# Editing a minibinder against a nematode PDZ domain

The target comes from a nematode PDZ domain-containing protein: MPPLPADAPRPRECHIIKTYPEQEYGFNLHAEIGKRQYIGSVDPESPAETAGLKPGDRILAVNGMSIKQEPHKQVVAKIKEDPLQCYLTVIDDEGMNWYTERKLSVPTDMSVFAQMTDADEHSEREAVRTPFFK

The starting design is an 82-residue minibinder: MSERRRELIRRIRQLIRRIRRLLEEMEYARSGRYYRVHFIDEDDEDLNDIEAGGNSEGYEKLRRRLIRYIRELISLIAELLR

Computed backbone of the complex, before any changes:
Amino acid sequence: MPPLPADAPRPRECHIIKTYPEQEYGFNLHAEIGKRQYIGSVDPESPAETAGLKPGDRILAVNGMSIKQEPHKQVVAKIKEDPLQCYLTVIDDEGMNWYTERKLSVPTDMSVFAQMTDADEHSEREAVRTPFFK
Amino acid sequence: MSERRRELIRRIRQLIRRIRRLLEEMEYARSGRYYRVHFIDEDDEDLNDIEAGGNSEGYEKLRRRLIRYIRELISLIAELLR
């Protein structure tokens, strides 16, 4: 498979942190055929907004675990696993469409993208045939 | 200000946030597309997971929930003003 171009959209990791367990995260989760699982609304000034979560963000992983094959109930359970925090790996609609249009799978291993960024900043040393696997 | 009064204000603010999110869901549900919504911050299992859109049944569940939240809000405000 050809390597991803340097301008491939990158997922974001949102670390959503409560300061106490009863605090609200401030988002709703949607599930829809064709769009899988994605963010509905995000409250202003909430933990979710502070973490950079946006309405429409497509969820790729929860707490480092891909949700590609997970039912809605299991995704909710992962989000609630720690009462004070969760990590969501997300990509916006435009980014997801970029992969879909090219029949590519969006990588969920964020270290792949970190390596690309480091290579670009340090005058890329070449010879990277597929920096985006897994 | 008393502890009780601070607690009422906190609960009122939380409920207003929940109402706003619910109004946004009702607007989204009017598009007619079938989807499921989970209200992550709601612990009541009877209320936190709704099949919405597609037909009027899901919208009516959201509307009934809105009415319950509004009634609760009015009650909290009345208590605060006492």

The site is a groove between a target strand (F27 to E32) and a target helix carrying H72, V76, I79 and K80, with the acidic E24 and D43 on nearby loops. The binder lays a strand in the groove and its first helix alongside.

All structures and outcomes are computed, with each edit's effect inferred from a predicted interface rather than measured. Each round edits the working design, the best binder so far.

## Round 1: Y28Q and R33K

Binder Y28 rests on target H30 and hydrogen-bonds to Y38, while binder R33 pairs with target E32 near the positive K35. In this variant, predicted recognition is about equal to that of the starting design, which stays. Both new side chains only graze the target, suggesting the old contacts are dispensable.

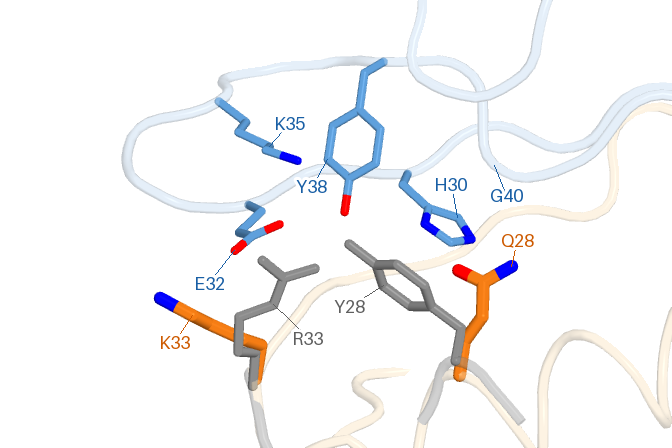
Y28Q and R33K near target H30, E32 and Y38, with old side chains gray, new ones orange and target residues blue. The close-ups each come from a single predicted structure, whose polar contacts are dashed; only those that persist from model to model count as bonds in the text.

## Round 2: R21E and D41M

Binder R21 forms salt bridges with target E24 and D43, and binder D41 hydrogen-bonds to the target backbone at Y25 and G26. Under these edits, predicted binding is worse. Both sets of bonds vanish, and the new glutamate faces the like-charged target D43, so either edit could be responsible.

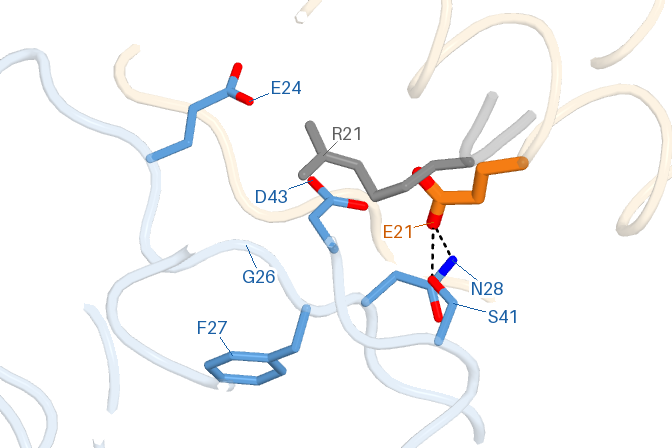
R21E among target E24, N28 and D43.

## Round 3: Q14N and R17G

Both old residues engage target E24, Q14 by a hydrogen bond and R17 by a salt bridge. The variant is predicted to be affinity-enhancing and becomes the working design.

N14 bonds to the backbone of target E22, while G17 makes almost no contact. Binder R21 gains contact with target F27 and S41, and binder E24 also reaches S41. Removing a bulky arginine may let the helix settle closer.

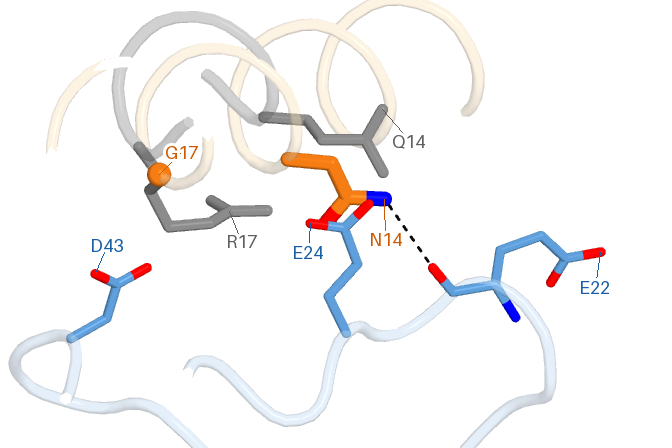
Q14N and R17G beside target E22, E24 and D43.

## Round 4: E25M and D41E

Binder E25 hydrogen-bonds to target N28 and H30, and binder D41 holds the target's Y25–G26 backbone. Modelled recognition is far poorer than in the working design. M25 touches H30 but makes neither bond, and the longer E41 misses G26. Both sites probably need precisely placed polar groups.

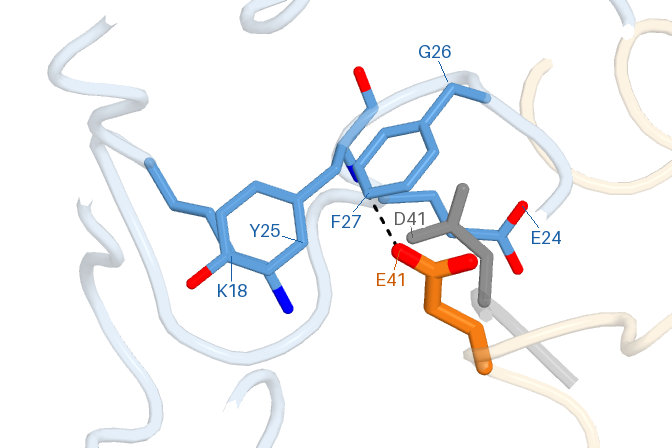
D41E at target E24, Y25 and G26.

## Round 5: R21K and E25Q

Binder R21 now lies across target G26, F27, N28 and S41 while bridging E24 and D43. Binder E25 bonds to target N28 and H30. Under these edits, computed binding is far worse. K21 loses the bridge to target E24, Q25 bonds only to H30, and binder N14 lets go. These conservative edits apparently unseat the helix.

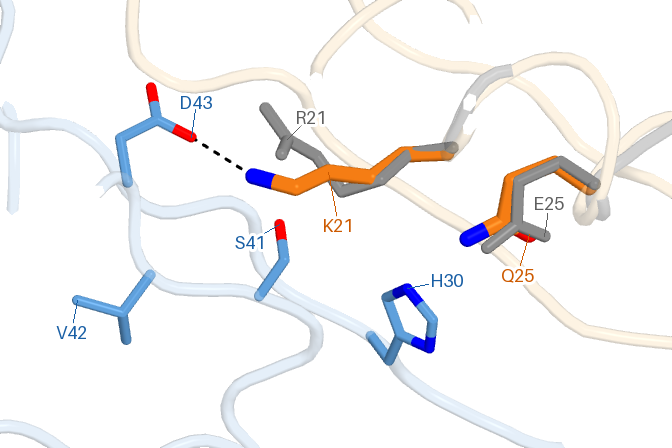
R21K and E25Q near target H30, S41 and D43, with the old binder laid onto the new pose.

## Round 6: R21K and D41L

Binder R21 spans the two target acids, and binder D41 grips the target's Y25–G26 backbone. The variant is predicted to be strongly affinity-lowering. Lysine keeps both salt bridges but loses most of arginine's packing, and leucine's side chain cannot hydrogen-bond to the loop. Keeping the salt bridges seems insufficient to offset those losses.

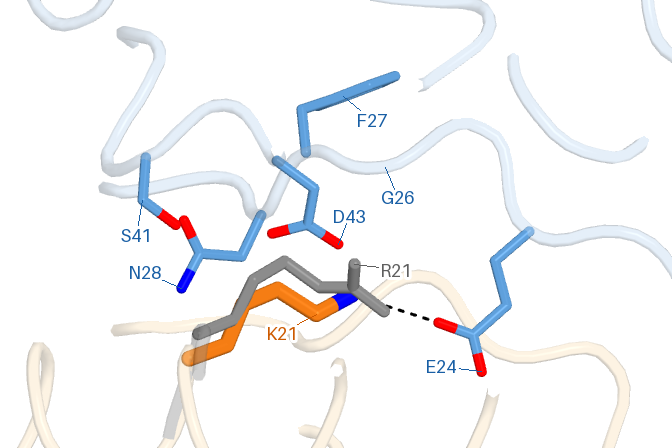
R21K among target E24, F27, N28 and D43.

## Round 7: R21K and Y35E

Alongside the bridging R21, this round edits binder Y35, which leans on target H30 and E32. Predicted recognition is much poorer than in the working design. E35 still touches E32, setting acid beside acid, while K21 holds only target D43. The repeated losses with lysine hint that arginine's broad, flat tip matters.

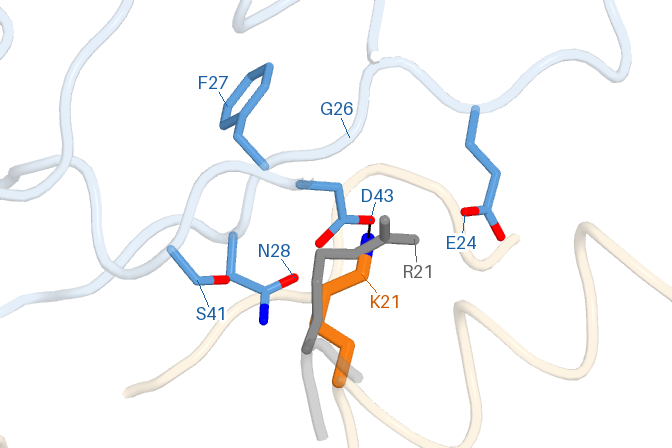
R21K with target E24, S41 and D43.

## Round 8: R10M and R36L

Binder R10 touches target Y20, and binder R36 pairs with the backbone of target A31 and contacts H72. Under these edits, predicted binding is essentially unaffected, so neither is kept. The replacements preserve those contacts and add packing on target E22 and A31. Neither position appears to need its charge.

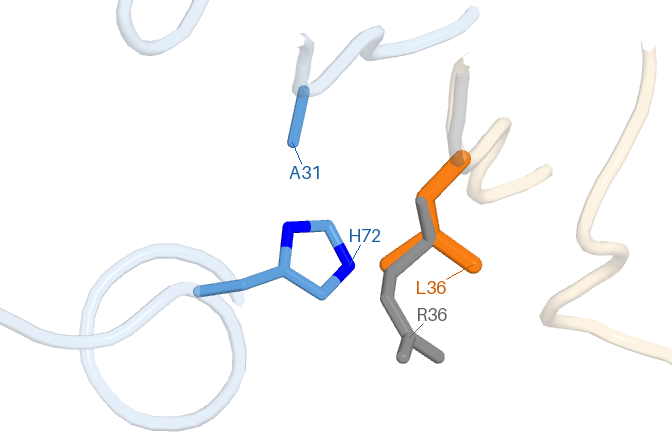
R36L beside target A31 and H72.

## Round 9: R21E and V37I

Binder R21 links target E24 and D43, and binder V37 sits against target N28 and H30. The variant is modelled as sharply affinity-lowering. I37 keeps valine's contacts, but E21 loses the bridges and packing, and binder N14 detaches. Charge reversal beside D43 is the likelier cause.

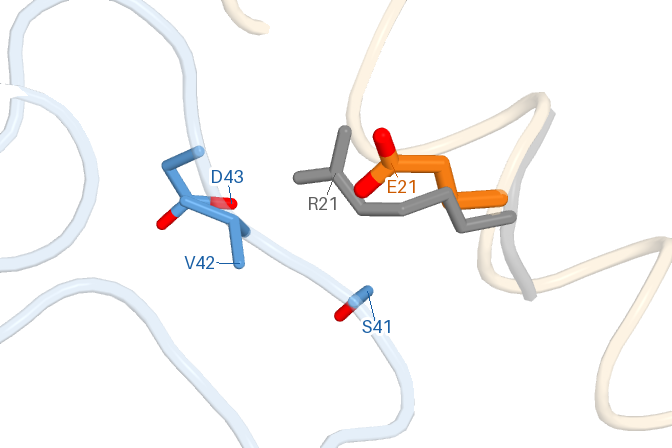
R21E near target S41, V42 and D43, with the old binder laid onto the new pose.

## Round 10: R18I and V37L

Binder R18 forms a salt bridge with target E24, and binder V37 contacts target N28 and H30. Computed recognition falls far below that of the working design. I18 scarcely reaches the acid, and L37 loses H30. The lost charge pair, leucine's different shape or both could explain the drop.

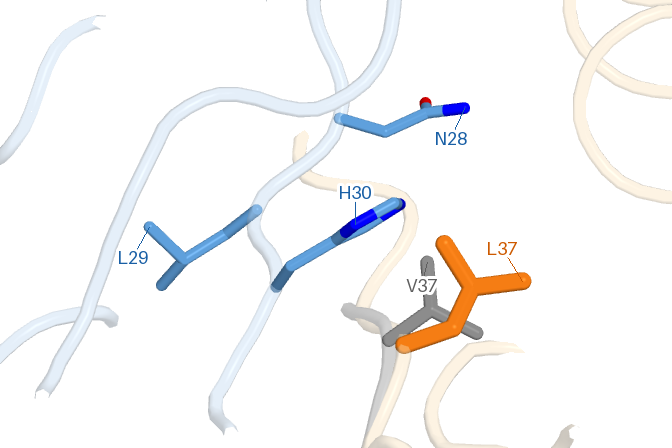
V37L against target N28, L29 and H30.

## Round 11: E24N and H38Y

Binder E24 rests on target S41. Binder H38 pairs with the backbone of target L29, touches V76 and hydrogen-bonds to K80. Under these edits, expected binding is about the same, and the working design stays. N24 still meets S41, while Y38 trades the K80 bond for contact with target H72. The preserved backbone pairing probably matters more.

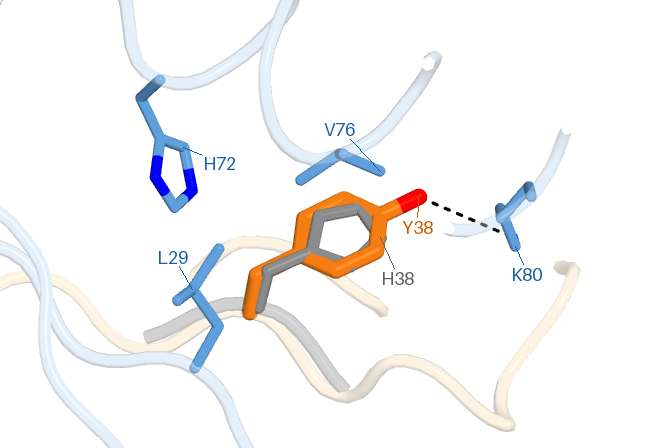
H38Y among target L29, H72, V76 and K80.

## Round 12: G17D and R36Q

Binder G17 just brushes target D43, and binder R36 meets target A31 and H72. The variant is predicted to be affinity-lowering. Q36 keeps both contacts, but D17 puts a negative charge near D43, and binder R20 and R21 slip off target P44 and S41, respectively. Repulsion plausibly nudges the helix away.

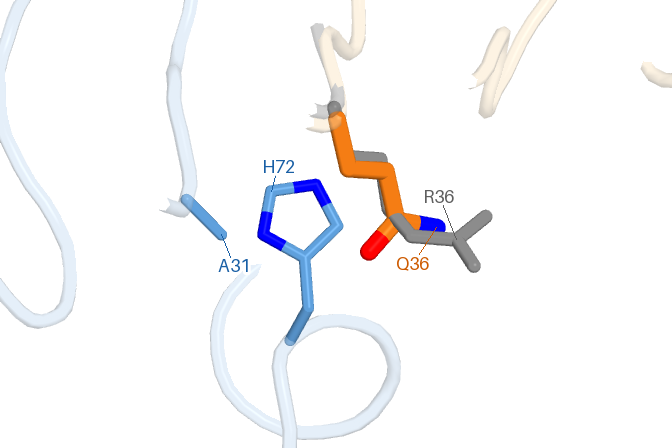
R36Q beside target A31 and H72.

## Round 13: V37I and D41E

Binder V37 lies on target N28 and H30, and binder D41 bonds to target Y25 and G26. Modelled recognition is poorer than in the working design. I37 loses N28, and E41 again misses G26. One extra carbon may be too much at either position.

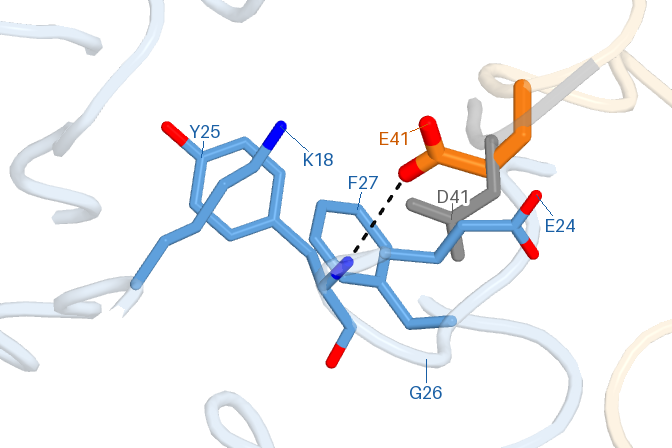
D41E at target E24, Y25 and G26.

## Round 14: R36I and D49E

Binder R36 pairs with target A31 and leans on H72, which binder D49 hardly reaches. Under these edits, predicted binding is better, and both join the working design.

I36 keeps the backbone pairing but leaves H72, which now hydrogen-bonds to the longer E49. That bond may help, as may isoleucine's preference for strands, but their effects cannot be separated.

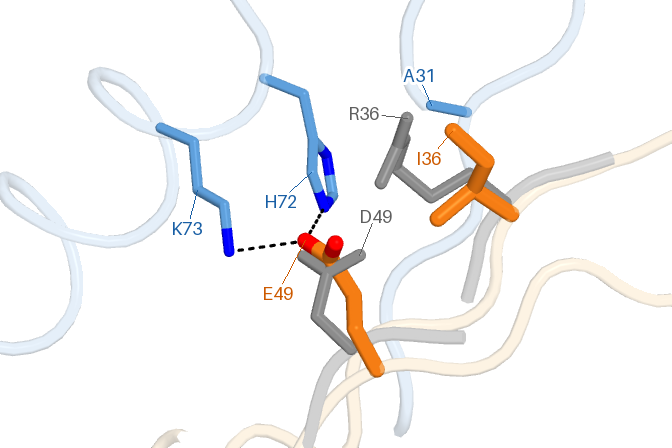
R36I and D49E near target A31, H72 and K73.

## Round 15: H38F and D46E

Binder H38 pairs with target L29 and touches H72 and V76, while binder D46 has no lasting contact. The variant is predicted to be affinity-preserving and is not kept. F38 adds packing against L29, but bonds from binder E49 to target H72 and binder I40 to target K80 disappear, perhaps cancelling the gain.

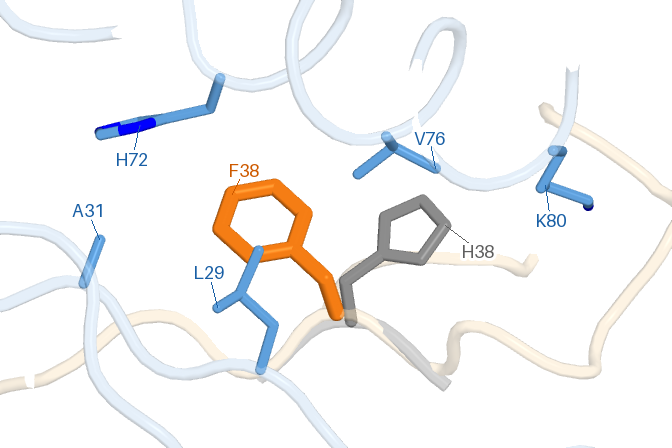
H38F among target L29, H72 and V76.

## Round 16: E24D and E25Y

Binder E24 touches target S41, and binder E25 bonds to target N28 and H30. Predicted recognition is far poorer than in the working design. D24 still reaches S41, whereas the tyrosine finds no stable partner, pointing to position 25 as the likely cause.

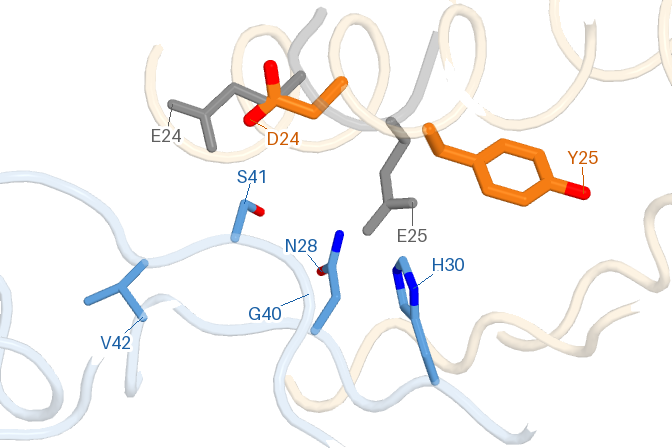
E25Y and E24D near target N28, H30 and S41.

## Round 17: H38F and R64E

Binder H38 sits by target L29, H72 and V76, while R64, on the binder's second helix, makes no consistent contact. Under these edits, computed binding is essentially unaffected, and the working design stays. F38 again gains packing on L29 as binder E49 loses its H72 bond, suggesting that bond is replaceable.

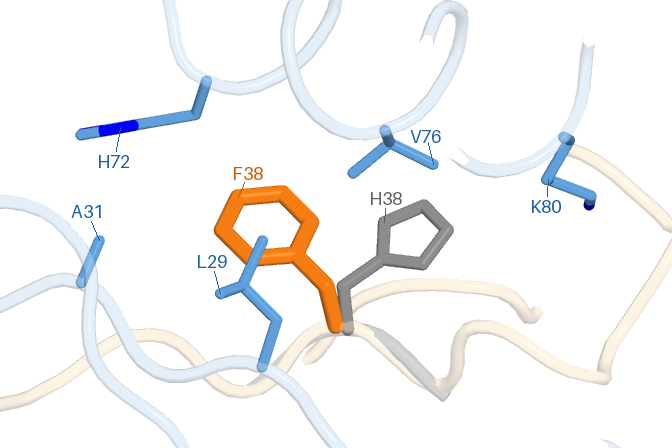
H38F with target L29, H72 and V76.

## The final design

The best design carries Q14N, R17G, R36I and D49E: MSERRRELIRRIRNLIGRIRRLLEEMEYARSGRYYIVHFIDEDDEDLNEIEAGGNSEGYEKLRRRLIRYIRELISLIAELLR

It is predicted to bind better than the start, with a confidently modelled interface.

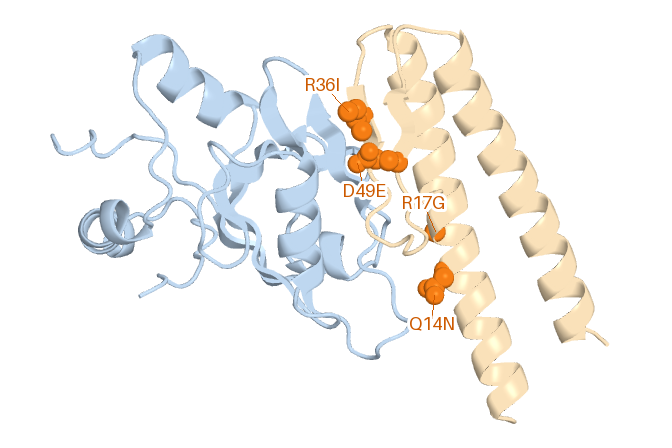
The final complex, with the target pale blue, the binder pale orange and side chains that differ from the start as orange spheres.

## What this target wants

Because edits always come in pairs, preferences at single positions are inferences. On the binder's first helix, the predictions favor arginine at 21 to span target E24 and D43, probably supported by binder R18, and glutamate at 25 to bond with target N28 and H30. They also favor asparagine at 14 together with glycine at 17.

Along the groove, they favor backbone pairing at binder positions 36 and 38, where side chains can vary, and a compact valine at 37. Binder I40, never edited, sits against the target's hydrophobic F27, L29 and I79. Aspartate at 41 has the reach to hold the target's Y25–G26 backbone.

The predictions argue against acids at binder positions 17 and 21, hydrophobic replacements at 18, 25 and 41, and even conservative swaps at 21, 25, 37 and 41.